Designing a minibinder against a Paracoccus DUF2188 domain-containing protein

How can a helical binder grip a surface that offers few hydrophobic side chains? The site on this target, a DUF2188 domain-containing protein from Paracoccus, combines a small nonpolar patch on its strands with acidic side chains and glycine-rich loops. Covering such polar groups strips away water, a cost that new interactions must repay. All structures and outcomes here are computed predictions, untested by experiment.

Target sequence: MADKDRELIIEVCASGTEPAEWLVSGPKYEGEEITGGDVIRSTREAAIDEARHRATWVKKQPVRIEVAAGDGHDAEEWVEDTASS

Starting binder: SEEERLFRIAMDLAERRYRKNRSSFRIFSAVAFMKARRIFKARGISDSVLNRVFARNREEIRRRFEKLAQ

Modelled complex:
């Protein structure tokens, strides 16, 4: 069914501050608000770690992690493997 | 300008998110930047233009937040 293919999204984006901080948001359905809170991390790596941690909260649905370009880094995105075994 | 119009759309999206999940100013501002960046990129507008628009509008971002938080 089309609705069973809905991806949850976790977004990671550099803020507009200097030095850059990184917003982590989600998981959420596209166009809906989050099931977890927004948080800020001081580094891109820490923000991605948080996003991957949040992906483990989700069962039975694909979770896409979207990392926006910023602070000298290119954008990247992938579907996180949250299935155990 | 077109960039200012797009910035206001991003601000509206950030405000909608704030109404659903209240946050600090730091988080509100970061969400606004995230929304603006997605919109600007979809229209091929560079990061340098985005940063300039955001810097130019810092006071408006704070004013909008303060009105929402009241």

The binder has three helices and meets the target mainly through helix 2. Every mutation is in the binder, and each variant is built from and compared with the current lead, initially the starting design.

1. The first variant combines p.Arg17Lys and p.Val31Ser. Binder Arg17, in helix 1, forms salt bridges with target Glu33 and Asp38, while binder Val31, in helix 2, rests against target Leu23. All told, the variant is predicted to bind more weakly. It has no reliable pose, so altered salt bridges and lost hydrophobic contact both remain possible causes.

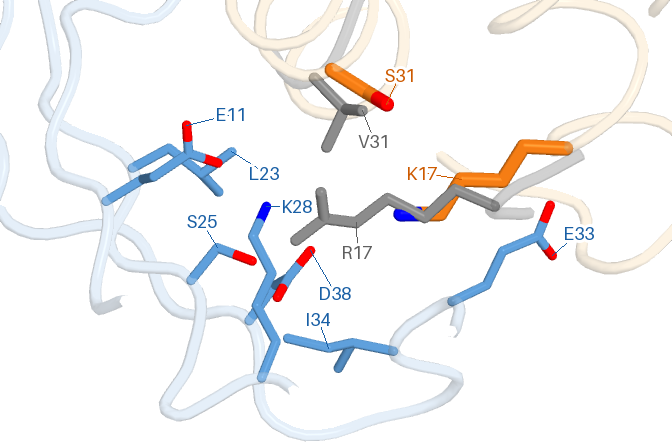
Mutations p.Arg17Lys and p.Val31Ser, with old side chains gray, new ones orange, and target residues, including Leu23, Glu33 and Asp38, blue. Throughout, dashed lines are the polar contacts of just the one model drawn; some don't hold up in repeat predictions, and the text doesn't count them.

2. Mutation p.Asp12Glu lengthens a helix 1 side chain that has no lasting target contact. Predicted binding is about the same as for the current lead, which is retained. Glutamate keeps the charge and likewise makes no stable contact.

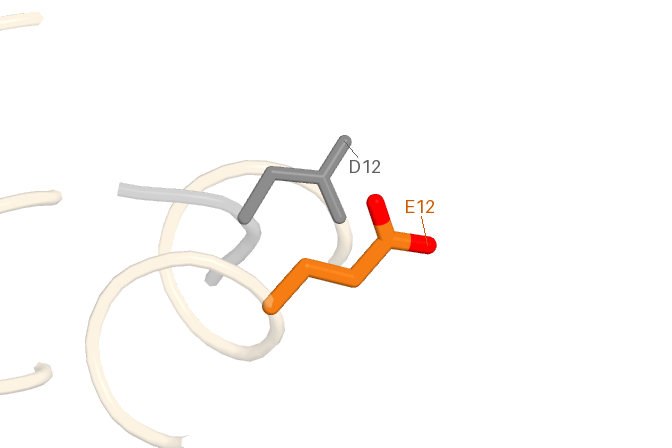
Mutation p.Asp12Glu, with no target residue near enough to draw.

3. Mutations p.Phe33Leu and p.Arg38Ser alter helix 2, where the phenylalanine covers target Ala14, Ser15 and Gly16 and the arginine pairs with target Glu11. Engineered into the current lead, they greatly loosen modelled binding. The variant cannot be placed with confidence, and losing either the ring or the salt bridge could be responsible.

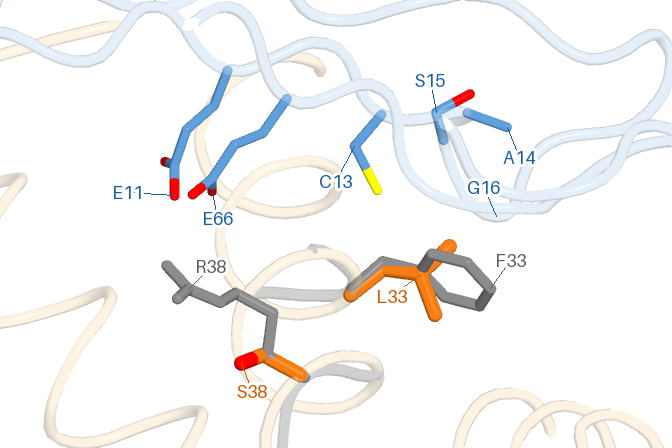
Mutations p.Phe33Leu and p.Arg38Ser, laid onto the earlier pose beside target Glu11, Ala14, Ser15 and Gly16.

4. Mutation p.Ala30Leu enlarges a helix 2 residue lying against target Ser15 and Leu23. The prediction is severely impaired binding. No dependable pose emerges, but leucine probably needs more room than this close approach allows.

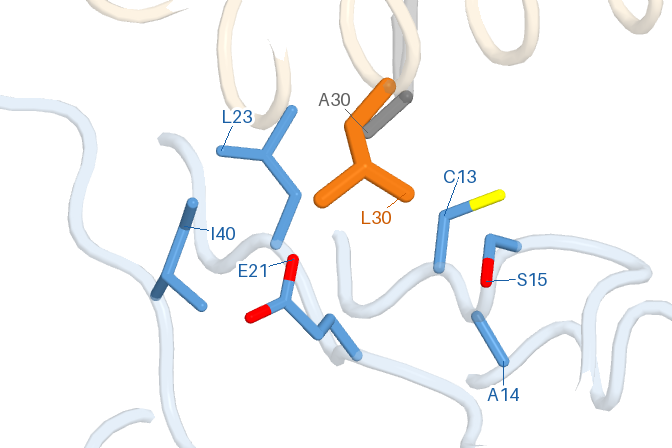
Mutation p.Ala30Leu near target Ser15, Leu23 and Ile40.

5. This variant pairs p.Lys20Tyr with p.Met34Phe. The helix 1 lysine has no persistent partner, whereas the helix 2 methionine touches target Glu11, Cys13 and Leu23. Overall, the variant is expected to bind far more weakly. Its placement is uncertain. A rigid ring may fit poorly where flexible methionine lay, although the tyrosine could also contribute.

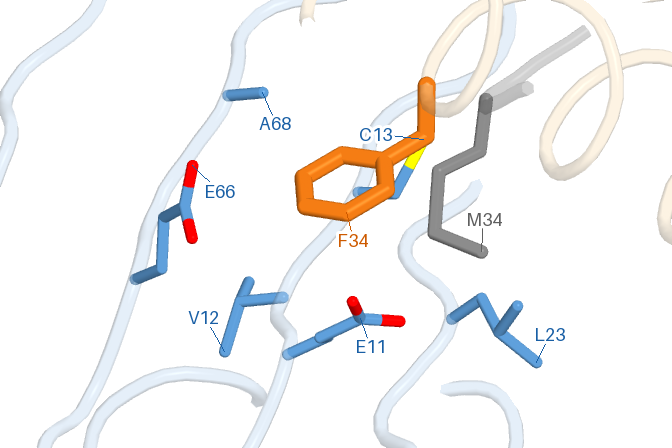
Mutation p.Met34Phe near target Glu11, Cys13 and Leu23.

6. Mutations p.Lys20Glu and p.Ala30Ile reverse the charge of that same lysine and replace the alanine facing target Ser15 and Leu23. Computed binding is weakened relative to the current lead. No trustworthy pose results. Crowding at binder position 30 is again plausible, but cannot be separated from the charge change.

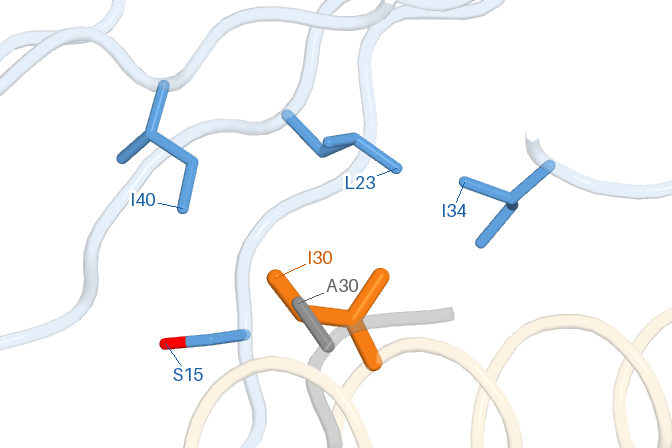
Mutation p.Ala30Ile near target Ser15 and Leu23.

7. Mutations p.Ala30Val and p.Met34Leu put branched side chains at two positions that touch target Leu23. Built into the current lead, they sharply loosen predicted binding. The pose is unresolved. Even valine may be too bulky at binder position 30, or leucine may lack methionine's reach.

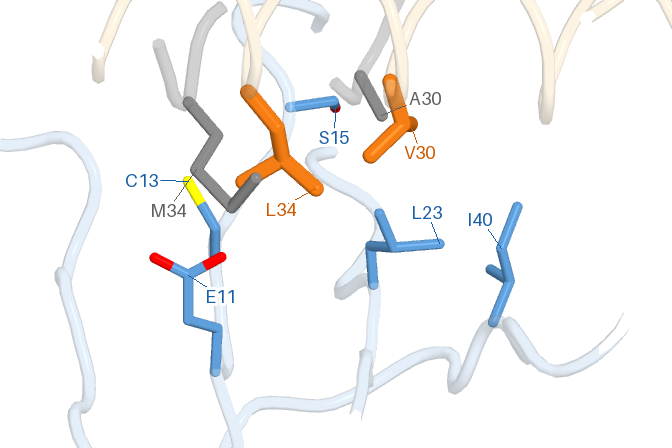
Mutations p.Ala30Val and p.Met34Leu near target Cys13, Ser15 and Leu23.

8. Mutations p.Ala36Met, in helix 2, and p.Asp47His, in helix 3, replace residues without stable target contacts. The model gives greatly improved binding, and this variant becomes the current lead. Binder His47 settles against target Gly70 and Gly72, and binder Arg26 gains contact with target Ile40. Histidine plausibly supplies a flat surface while removing a negative charge near an acidic loop. The methionine makes no regular contact, though an indirect contribution remains possible.

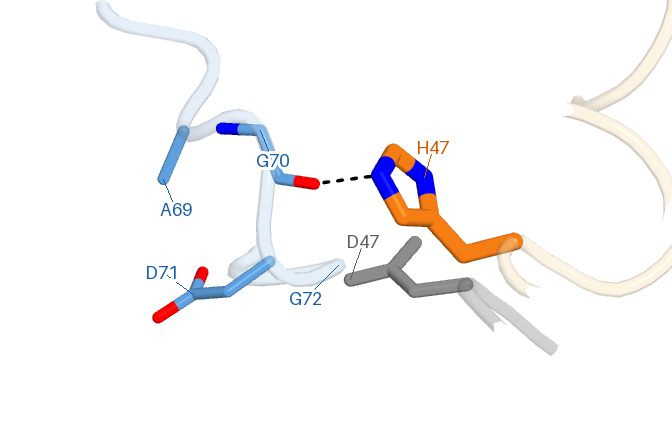
Mutation p.Asp47His beside target Gly70, Asp71 and Gly72.

9. Mutation p.Val31Tyr puts an aromatic ring in place of the valine touching target Leu23. On balance, the variant is predicted to bind more weakly. Tyrosine keeps that contact and binder Met34 gains one with target Ser25, so the contacts do not explain the decline.

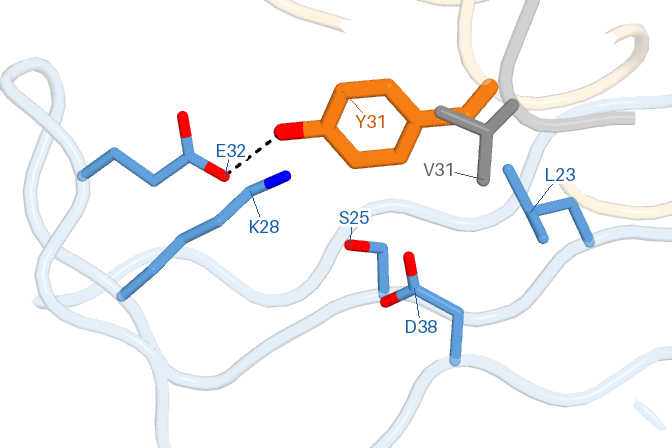
Mutation p.Val31Tyr near target Leu23, Ser25 and Lys28.

10. Mutation p.Asn21Leu changes a binder loop residue lying against target Thr35 and Gly36. Modelled binding is much weakened relative to the current lead. Leucine retains only target Gly36, and binder His47 loses target Gly72. A polar amide probably suits the exposed loop backbone better than a hydrocarbon that cannot form hydrogen bonds.

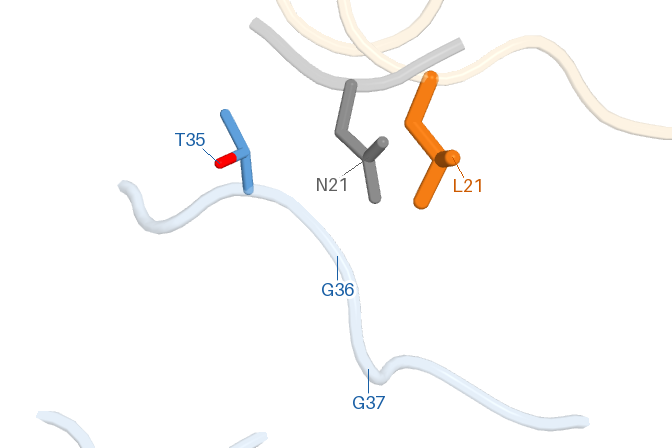
Mutation p.Asn21Leu beside target Thr35, Gly36 and Gly37.

11. Mutation p.Phe33Leu, now alone, removes the ring covering target Ala14, Ser15 and Gly16. Introduced into the current lead, it greatly loosens predicted binding. Leucine only grazes these residues, and binder Arg26 loses target Ile40. A broad, flat ring seems better able to cover a stretch with such small side chains.

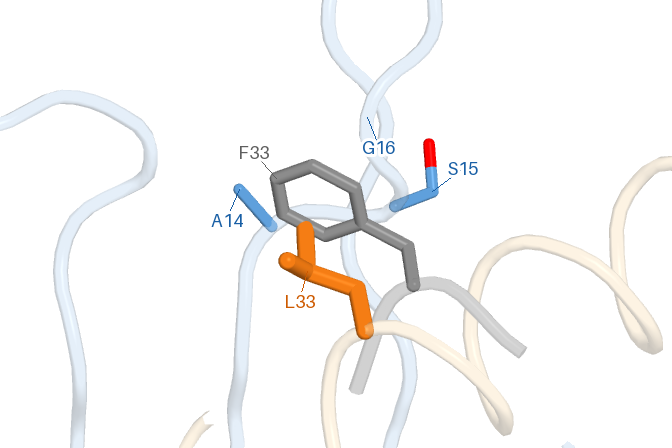
Mutation p.Phe33Leu beside target Ala14, Ser15 and Gly16.

12. Mutations p.Ser29Arg and p.Met34Arg add positive charge to helix 2. The serine has no regular partner, and the methionine now touches target Cys13 and Leu23. The calculation returns improved binding, and both mutations enter the current lead. Binder Arg29 contacts target Thr17 and forms a salt bridge with target Glu21. Binder Arg34 keeps the methionine's contacts, pairs with target Glu11 and hydrogen-bonds to target Ser25. Arginine's flexible stem and charged tip appear to suit this mixed surface, although neither mutation is tested alone.

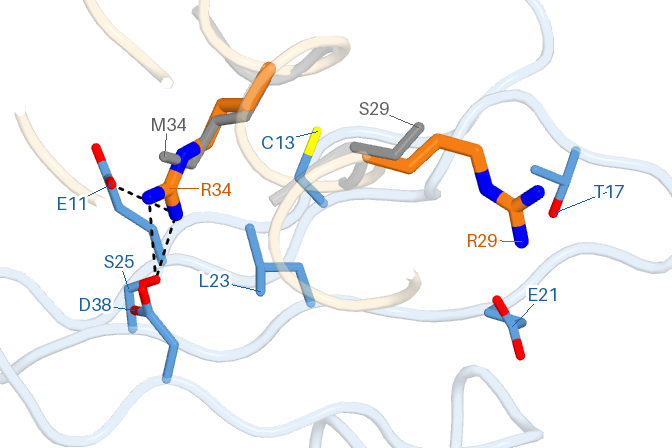
Mutations p.Ser29Arg and p.Met34Arg near target Glu11, Thr17, Glu21, Leu23 and Ser25.

13. Mutation p.Arg16Glu reverses the charge of a helix 1 residue with no sustained target contact. All told, the variant is predicted to bind more strongly, and it becomes the current lead. Glutamate has no steady partner either, so the contacts leave this gain unexplained.

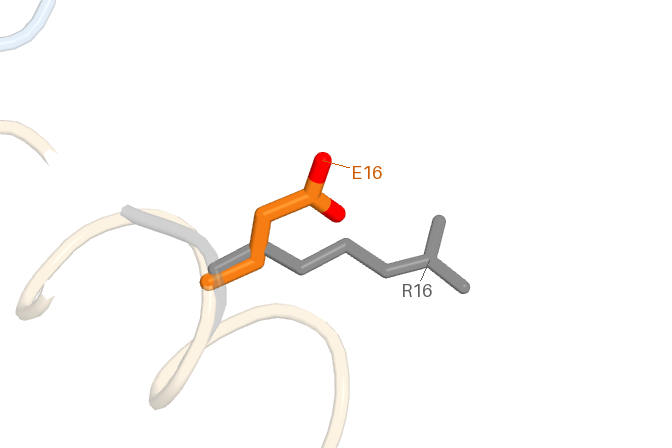
Mutation p.Arg16Glu, with no target residue within drawing distance.

14. Mutations p.His47Arg and p.Phe54Ile alter helix 3. The histidine lies along target Gly70, Asp71 and Gly72, hydrogen-bonding to the backbone of the first, while the phenylalanine touches target Gly16. Expected binding is far weaker than for the current lead. Arginine keeps only target Gly72, isoleucine loses contact, and binder Lys20 and Asn21 release target Thr35. The loss of either ring could account for the result.

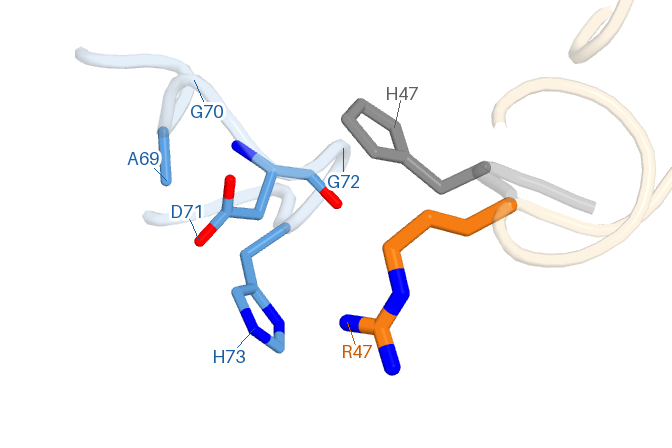
Mutation p.His47Arg beside target Ala69 through His73.

15. Mutation p.Phe33Arg places a charge where the ring meets target Ala14, Ser15 and Gly16. Engineered into the current lead, it severely loosens computed binding. Arginine hydrogen-bonds to the backbone of target Ser15 and still touches target Gly16, but loses target Ala14. The new bond apparently cannot replace the ring's coverage.

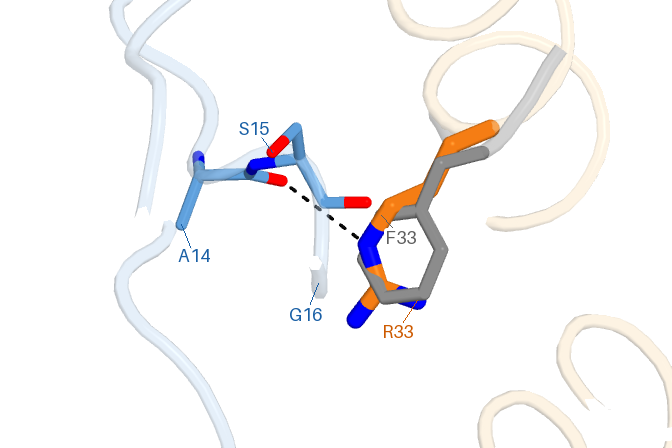
Mutation p.Phe33Arg beside target Ala14, Ser15 and Gly16.

16. Mutation p.Phe33Asn substitutes a small amide for the ring on that same target stretch. The prediction is greatly impaired binding. Asparagine reaches only target Ser15, and binder Arg34 trades target Leu23 and Ser25 for a salt bridge with target Glu66. As with leucine and arginine, incomplete coverage is the likely cause.

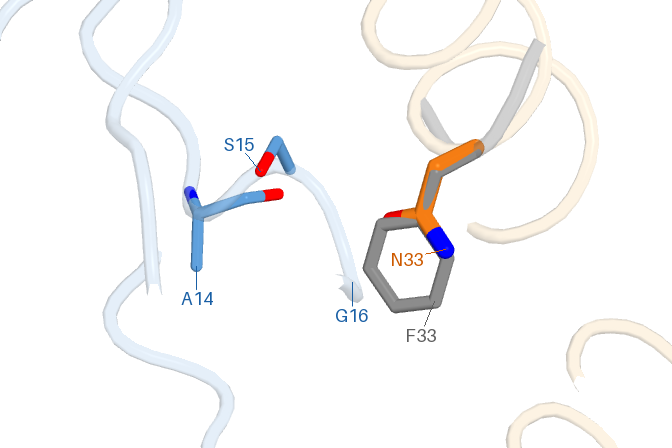
Mutation p.Phe33Asn beside target Ala14, Ser15 and Gly16.

17. Mutations p.Ile27Thr and p.Arg29Trp change helix 2, where the isoleucine touches target Asp38 and Ile40 and the arginine engages target Thr17 and Glu21. Overall, the variant is predicted to bind far more weakly. Threonine merely brushes the target, while tryptophan contacts target Ser15 and Thr17 but forfeits the salt bridge. Reduced packing, lost charge pairing or both may be responsible.

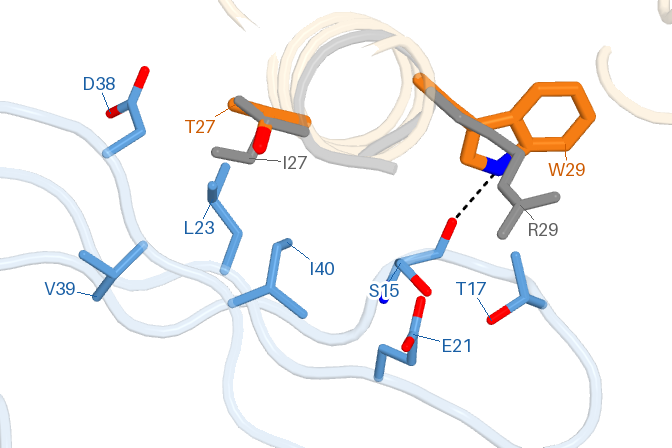
Mutations p.Ile27Thr and p.Arg29Trp near target Thr17, Glu21, Asp38 and Ile40.

The best design is variant 13, which carries p.Arg16Glu, p.Ser29Arg, p.Met34Arg, p.Ala36Met and p.Asp47His. Its interface is modelled with confidence, and its predicted binding is far better than that of the starting design.

Final binder: SEEERLFRIAMDLAEERYRKNRSSFRIFRAVAFRKMRRIFKARGISHSVLNRVFARNREEIRRRFEKLAQ

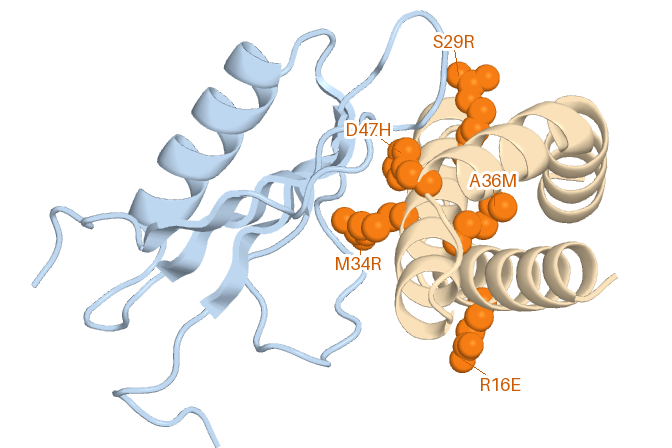
The final complex, with the target pale blue, the binder pale orange and side chains that differ from the start as orange spheres.

Against this target, the predictions favor a closely fitted nonpolar centre on binder helix 2. It comprises phenylalanine at position 33 over target Ala14 through Gly16, alanine at 30 and valine at 31 against target Leu23, and isoleucine at 27 against target Asp38 and Ile40.

Around that centre, they favor long, positive side chains. Binder Arg17 pairs with target Glu33 and Asp38, binder Arg26 and Arg29 with target Glu21, and binder Arg34 and Arg38 with target Glu11. Polar groups meet the loop backbones, with binder Asn21 bonding to target Thr35 and binder His47 to target Gly70, while binder Phe54 rests on target Gly16. Support for binder positions 27, 29, 34, 47 and 54, and for Arg17 and Arg38, comes from paired mutations and is less certain, and Arg26 is never varied.

The changes most clearly disfavored by the predictions are added bulk at binder position 30, tyrosine at 31, leucine at 21 and loss of the aromatic ring at 33.